Shaping a minibinder against an SGNH hydrolase-type esterase

How does a binder cover a greasy patch that is surrounded by polar and charged groups? That is the problem posed by this site on an SGNH hydrolase-type esterase domain-containing protein, where tryptophan, leucine and alanine lie among arginines, histidines and glutamines. Burying nonpolar surface is generally favorable, but polar groups that lose their water need new partners.

Target sequence: MEDRKLRIAAVGDELLAGLGDPRALGWLGRVLARTPQDGITLECYALPCPQEGTEGLAARWLDEAGRRFGNNHENRLVIGLSGRDVEFGLSTARSRLNLANILDSASQNKIEVFVVGPPPSLDPSQNRRLGELNTAFADVTTRRKHLYVDTFSPLLNHEQWRQDLAANGGTPGQAGYGLMAWLVLHRGWFQWLGMAAPE

Starting binder sequence: HHHHHHHHHLHRRQQELLNNPETRKEFKRLMKEFRKIKRIIRKLQKKLAENEDDGDDDENEKLKEELEKAYQALYGLMSPMFPYLVGDW

Predicted complex (target, then binder):
Amino acid sequence: MEDRKLRIAAVGDELLAGLGDPRALGWLGRVLARTPQDGITLECYALPCPQEGTEGLAARWLDEAGRRFGNNHENRLVIGLSGRDVEFGLSTARSRLNLANILDSASQNKIEVFVVGPPPSLDPSQNRRLGELNTAFADVTTRRKHLYVDTFSPLLNHEQWRQDLAANGGTPGQAGYGLMAWLVLHRGWFQWLGMAAPE
Amino acid sequence: HHHHHHHHHLHRRQQELLNNPETRKEFKRLMKEFRKIKRIIRKLQKKLAENEDDGDDDENEKLKEELEKAYQALYGLMSPMFPYLVGDW
């Protein structure tokens, strides 16, 4: 009897890498640390690229993730999105198209995808645009039957999130990355992996 | 001041909360509510999975609405619970 063998490639920018986290885990490391491996061998290869929006992600993800995948594994993709497209001035329509292309390519290659949406910033005007982007990303992802975690709505007015960003110059710290990990763990992570959630 | 002071502040605050009998009692109450909501979510997810091939579209939409309400209740626990757990995360 063989255990399930999963390989996850995770792509995103500095937010995926855990920039600002004194524990050097980010939200991904915290999620993985809380993912039981009874009857499953889980490998995760984080592939962050600094200052990358969805255009750069679309250009590189398949080649780089593909080099981490294995013939005898369930090969899966985690996408950690940020507000980088808003920072770069991309329209919501363009960002939507970029993500749609990534997801369609993943489906053509039979790769299941888990998308973690962009969390809010401290800037109210940026957050208006991030909210529109979050809605577009959620719509694109769910219509393609991939799982989406909305980090924007729960954190937008969350006092501990806002305090953490303010203390860390606009990036999350330990508390902020923990809040993101909590949302990921409790909004479909174990469902996506086909695992029972631990108690 | 960066990671040293911030990291120690969070750990010390967590210890102060868990050592206080009144806040420890509140944390136990929050954990009980958390587990209750998680059980509701599991039940709704199971019902949706059972209905997926043969379910009434109206019933499944109502179940999805109930599931979203349960998630919103769970998110409501995020702020009050997390300070007690942050030192472990």

The 89-residue binder has three helices and meets the target mainly through the third and the terminal residue beyond it. All structures and binding outcomes here are computed, not measured. Each mutant is built from and compared with the parent sequence, meaning the best design so far. Replacements always refer to the binder.

1. Y75F and D88E alter helix 3. Y75 rests against target P154 and L183 and hydrogen-bonds to R187, while D88 makes a backbone hydrogen bond to target R34. The binder bearing both is predicted to underperform the parent sequence, and is dropped. F75 touches target P154, L155, H158 and L183, and E88 keeps the backbone bond. Losing the polar link to R187 may be the cost, though E88 could contribute.

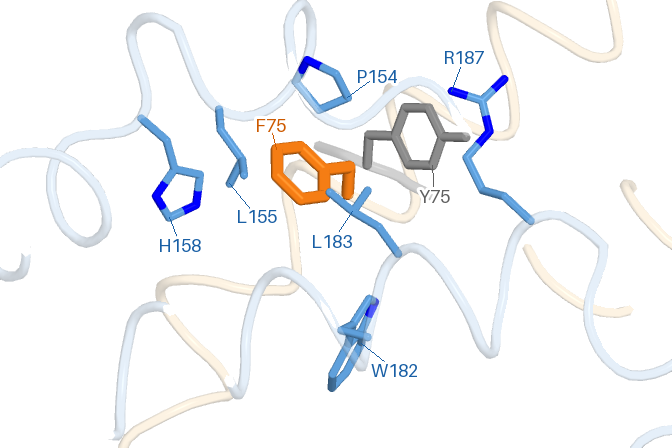
Y75F near target P154, L155, H158, W182, L183 and R187, with the old side chain gray, the new one orange and target residues blue. Only one of the repeated predictions is pictured each time, with dashes for its possible hydrogen bonds; the text goes by what most predictions agree on, which may be fewer bonds.

2. L10T shortens a helix 1 residue that lies against target Q174, and Q45S shortens a helix 2 residue that grazes target Q191. In this mutant, predicted binding is roughly preserved, and the parent sequence stays. Neither new residue holds a lasting contact, while binder V86 gains packing on target G178, L179 and W182. The original contacts seem dispensable or readily offset.

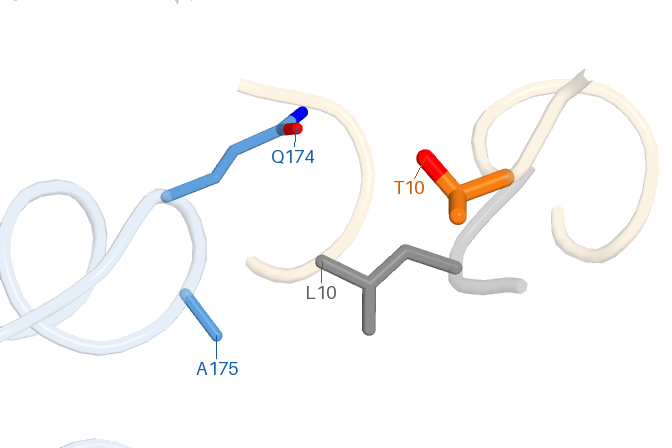
L10T beside target Q174 and A175.

3. E68L and F82M fall in helix 3, where E68 forms a salt bridge with target R187 and F82 covers target Q160, A175 and L179. Predicted engagement of the target wanes, so neither is kept. The binder shifts: L68 has no stable partner, and M82 meets target P154, H158, W182 and L183. Losing either the charge pair or the aromatic ring could explain the decline.

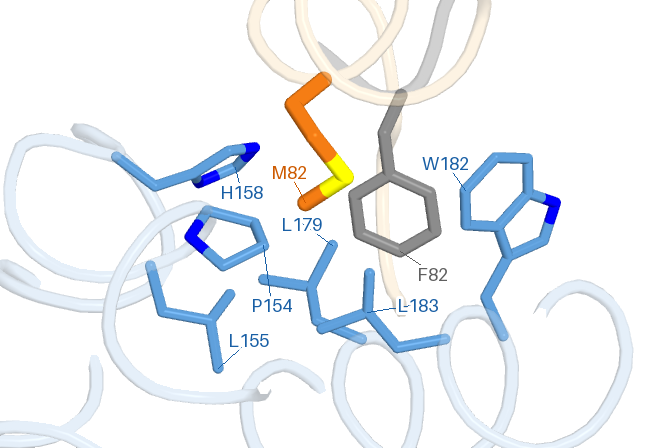
F82M, with the old binder laid onto the new pose, among target P154, L155, H158, L179, W182 and L183.

4. Y71E and M78F also change helix 3. Y71 leans on target R187, and M78 nestles among target P154, H158, L179, W182 and L183. Swap these in and the binder ends up far weaker in the prediction, so the parent sequence stands. The mutant cannot be placed reliably on the target. A rigid ring may fit poorly where flexible methionine sits, but its effect cannot be separated from that of the new charge.

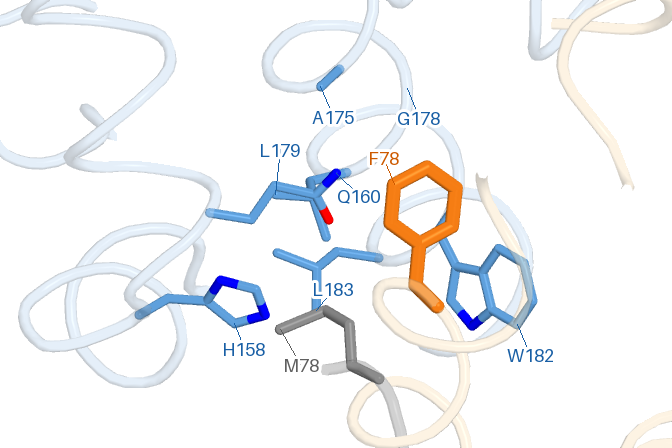
M78F with target H158, Q160, A175, G178, L179, W182 and L183.

5. T23H and M31Q replace helix 2 residues that have no lasting contact with the target. With both in place, the binder is expected to bind about the same, and they are not carried forward. H23 and Q31 also stay out of the interface, which probably explains the indifference.

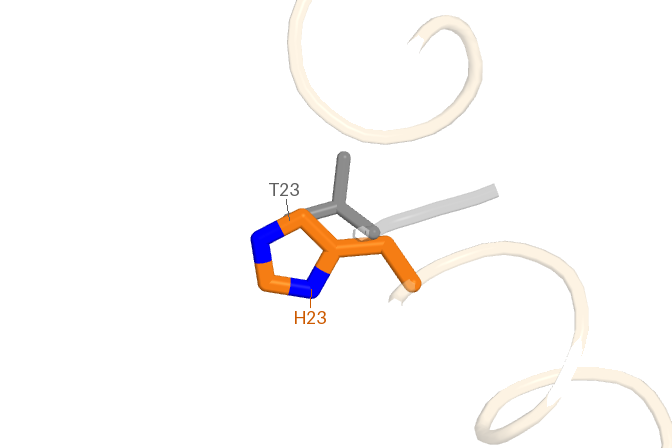
T23H, with no target residue close enough to draw.

6. F34D changes a helix 2 residue lying against target W182 and H186, and D88E changes the residue whose backbone bonds to target R34. The binder bearing this pair is predicted to fall far short of the parent sequence, and is discarded. No dependable binding arrangement emerges. Because mutant 1 still docks with D88E, suspicion falls on placing a carboxylate against the target's tryptophan, although F34D is not tested alone.

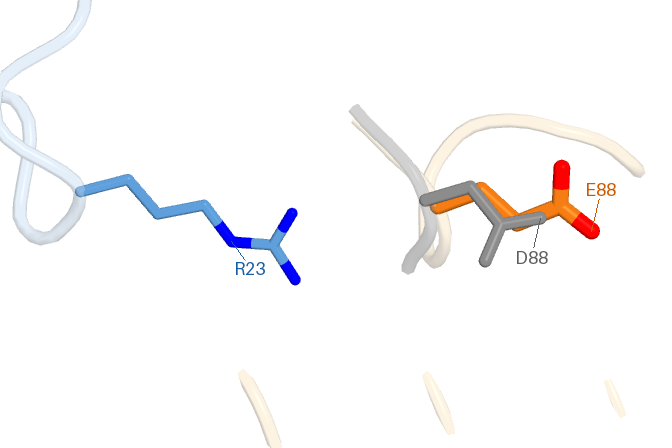
D88E near target R23.

7. Y71Q and Y75D replace the helix 3 tyrosines that meet target R187, with Y75 also touching target P154 and L183. This mutant's predicted binding is about preserved, leaving the parent sequence unchanged. Q71 still lies along R187, and D75 forms a salt bridge with it. Read beside mutant 1, this suggests that a polar partner for the arginine matters more at position 75 than a ring does.

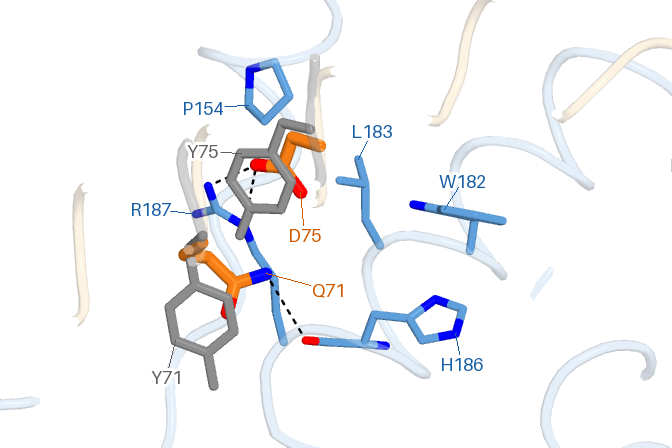
Y75D and Y71Q with target P154, W182, L183, H186 and R187.

8. P80L and F82W sit late in helix 3. P80 makes no sustained target contact, whereas F82 rests on target Q160, A175 and L179. Predicted engagement intensifies greatly, and this mutant becomes the parent sequence. W82 spans target Q160, G178, L179 and W182, and binder P83 now reaches Q160. The larger indole plausibly fills space over the glycine, which has no side chain. L80 stays off the target, but removing a proline may steady the helix, so the credit belongs to the pair.

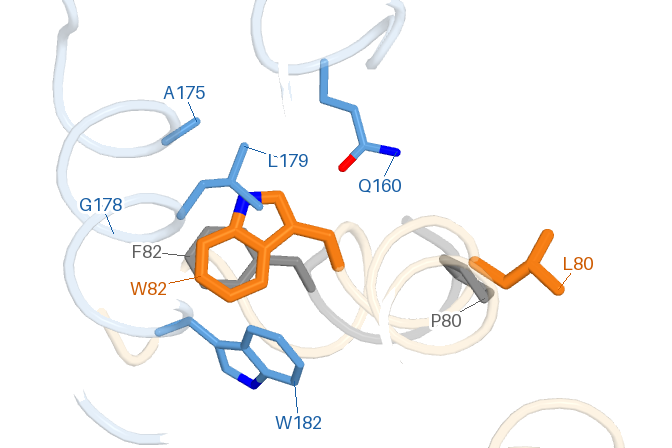
F82W and P80L with target Q160, A175, G178, L179 and W182.

9. L10K puts a charge where leucine meets target Q174, and Y71I puts a branched side chain where tyrosine meets target R187. Swap them in and the modelled binder ends up much weaker, so both are set aside. K10 only brushes target A175, while I71 still touches R187. Elsewhere, binder H7, M78 and P83 lose contacts with target Q174, L179 and Q160, respectively. The disturbance appears widespread, and the contacts do not reveal which replacement causes it.

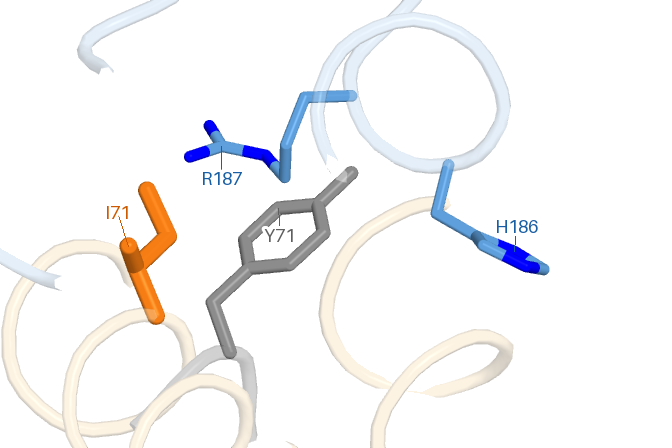
Y71I beside target H186 and R187.

10. H7N changes a helix 1 residue that rests on target R23 and hydrogen-bonds to Q174. G87A adds a methyl group near the end of helix 3, where glycine skims the same target residues. With these in place, the binder is expected to bind better, and both join the parent sequence. N7 and A87 touch R23 and Q174 only lightly, so direct contacts do not explain the gain. Alanine's greater preference for helices is one possibility.

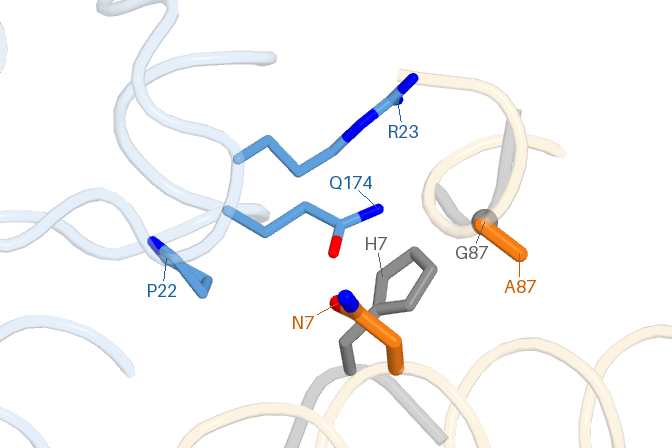
H7N and G87A near target P22, R23 and Q174.

11. V86L and W89F alter the binder's tip. V86 touches target A175 and makes a backbone hydrogen bond to Q174. W89 lies among target R34, G178, A181, W182 and L185, with backbone bonds to R23 and R30. The binder bearing both is predicted to underperform the parent sequence by a wide margin, and is dropped. L86 touches Q174 and A175, while F89 keeps its backbone bonds but no longer reaches A181 or L185. The smaller ring probably underfills this hollow, though the bulkier L86 may also interfere.

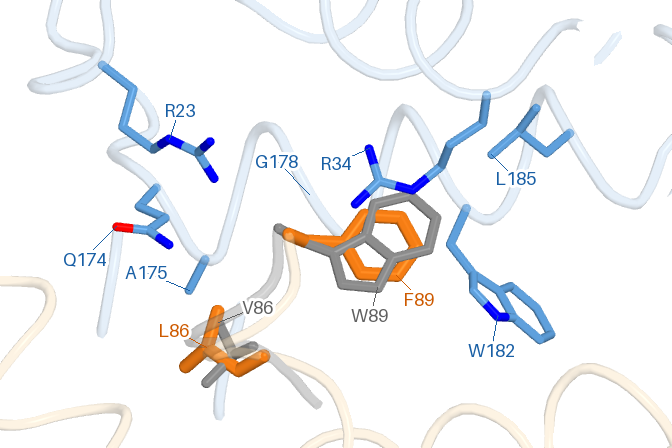
W89F and V86L with target R23, R34, Q174, A175, G178, W182 and L185.

12. Q15E in helix 1 and N60T in helix 3 change residues without a regular partner on the target. Predicted binding is essentially preserved in this mutant, and the parent sequence is retained. Neither new side chain engages the target, so these positions seem to tolerate modest polar changes.

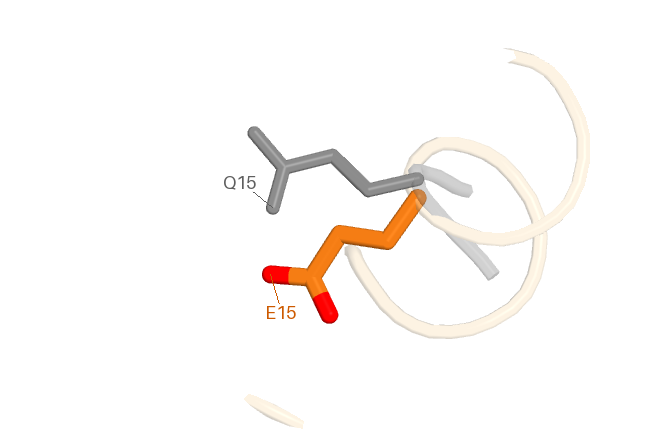
Q15E, with no target residue near enough to show.

13. H9Q changes a helix 1 residue outside the interface, and F34M replaces the ring against target W182 and H186. Predicted engagement persists about unchanged, and neither is adopted. Q9 stays clear, M34 just grazes W182, and binder K38 gains a hydrogen bond to H186. The contrast with mutant 6 suggests that position 34 accepts another nonpolar group more readily than an acid.

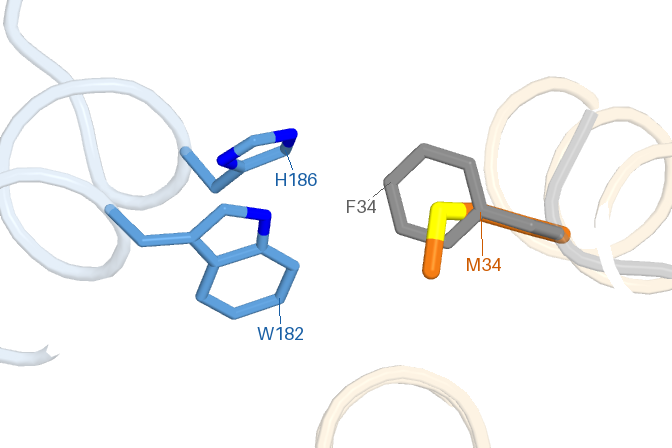
F34M beside target W182 and H186.

14. W82Q and P83L replace neighbors in helix 3. W82 covers target Q160, G178 and L179, and P83 also touches Q160. Swap in this pair and the binder is computed to be far weaker, so the parent sequence holds. There is no trustworthy bound structure to inspect. Loss of the broad indole surface is a likely cause, consistent with mutants 3 and 8, but replacing the proline could also reshape this segment.

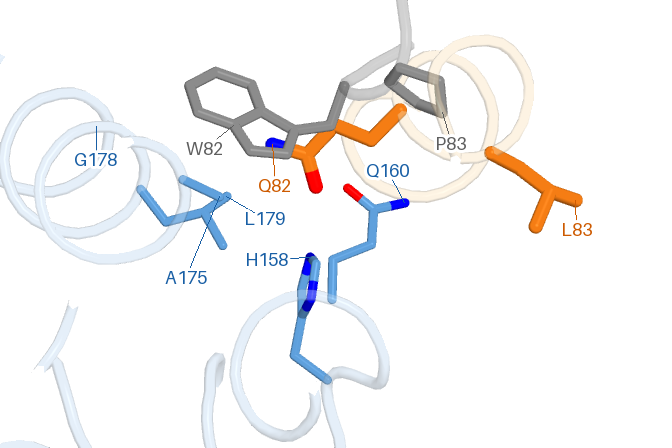
W82Q and P83L, laid onto the earlier design's pose, with target H158, Q160, A175, G178 and L179.

15. L10M changes the leucine against target Q174, and A87L enlarges the alanine that skims target R23 and Q174. With both in place, the binder is expected to bind far worse, and neither is kept. M10 only brushes target A175, and L87 makes a backbone hydrogen bond to R23. Binder S79 and V86 lose their backbone bonds to target Q160 and Q174. Extra bulk at 87 or altered packing at 10 may nudge helix 3 out of position.

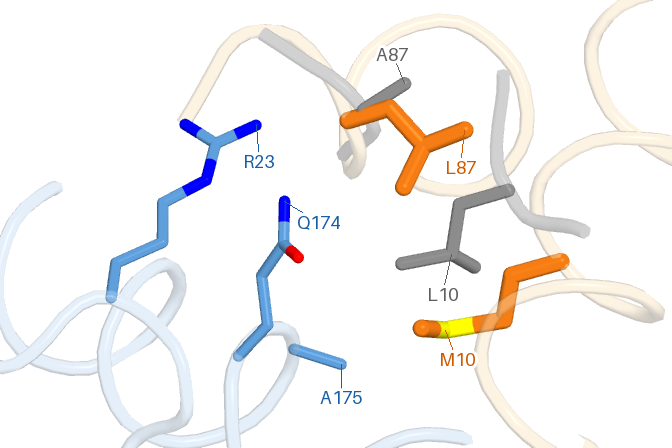
A87L and L10M near target R23, Q174 and A175.

16. P83N replaces the proline against target Q160, and W89I replaces the tryptophan among target R34, G178, A181, W182 and L185. The binder bearing them is predicted to perform far below the parent sequence, which is retained. Its position on the target is too uncertain for contacts to be read. Isoleucine probably cannot fill the tryptophan's space, echoing mutant 11, though P83 is also lost here, as in mutant 14.

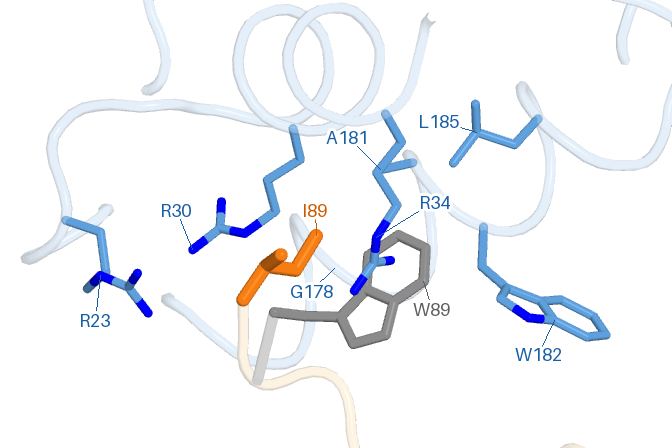
W89I with target R23, R30, R34, G178, A181, W182 and L185.

The best design overall is mutant 10, which carries H7N, P80L, F82W and G87A. It is predicted to bind far better than the starting design, and its interface is modelled with confidence.

Final binder sequence: HHHHHHNHHLHRRQQELLNNPETRKEFKRLMKEFRKIKRIIRKLQKKLAENEDDGDDDENEKLKEELEKAYQALYGLMSLMWPYLVADW

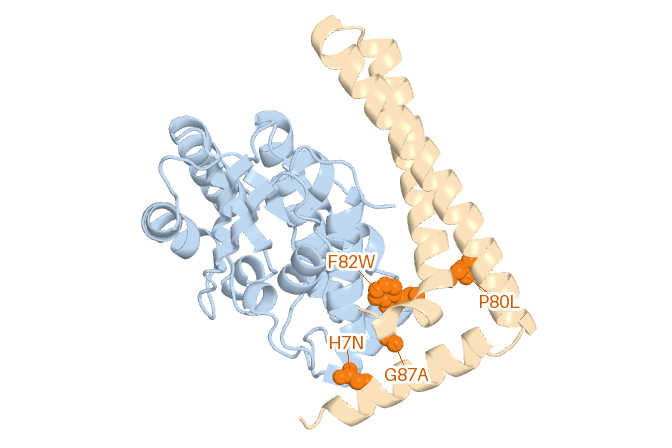
The whole final complex, with the target pale blue, the binder pale orange and side chains that differ from the start shown as orange spheres.

The predictions favor large aromatic side chains against the target helix that runs through G178, L179, A181, W182 and L185. Tryptophan is the preferred residue among those tried at binder positions 82 and 89, supported by nonpolar F34, L74, M78, P83 and V86. Methionine appears acceptable at 34. The helix-friendly L80 and A87, along with N7, accompany predicted gains while making little or no contact. Since all replacements come in pairs, each single-position preference is an inference.

At the rim, the predictions favor polar partners for target R187: glutamate at binder position 68, and tyrosine or aspartate at 75. The favored design also keeps the backbone of its tip within hydrogen-bonding reach of target R23, R30, R34 and Q174. The predictions argue against shrinking either tryptophan, putting an acid at 34 or removing the partners of R187. They also suggest caution with a ring at 78, extra bulk at 86 or 87, lysine or methionine at 10, glutamate or isoleucine at 71, and replacement of P83.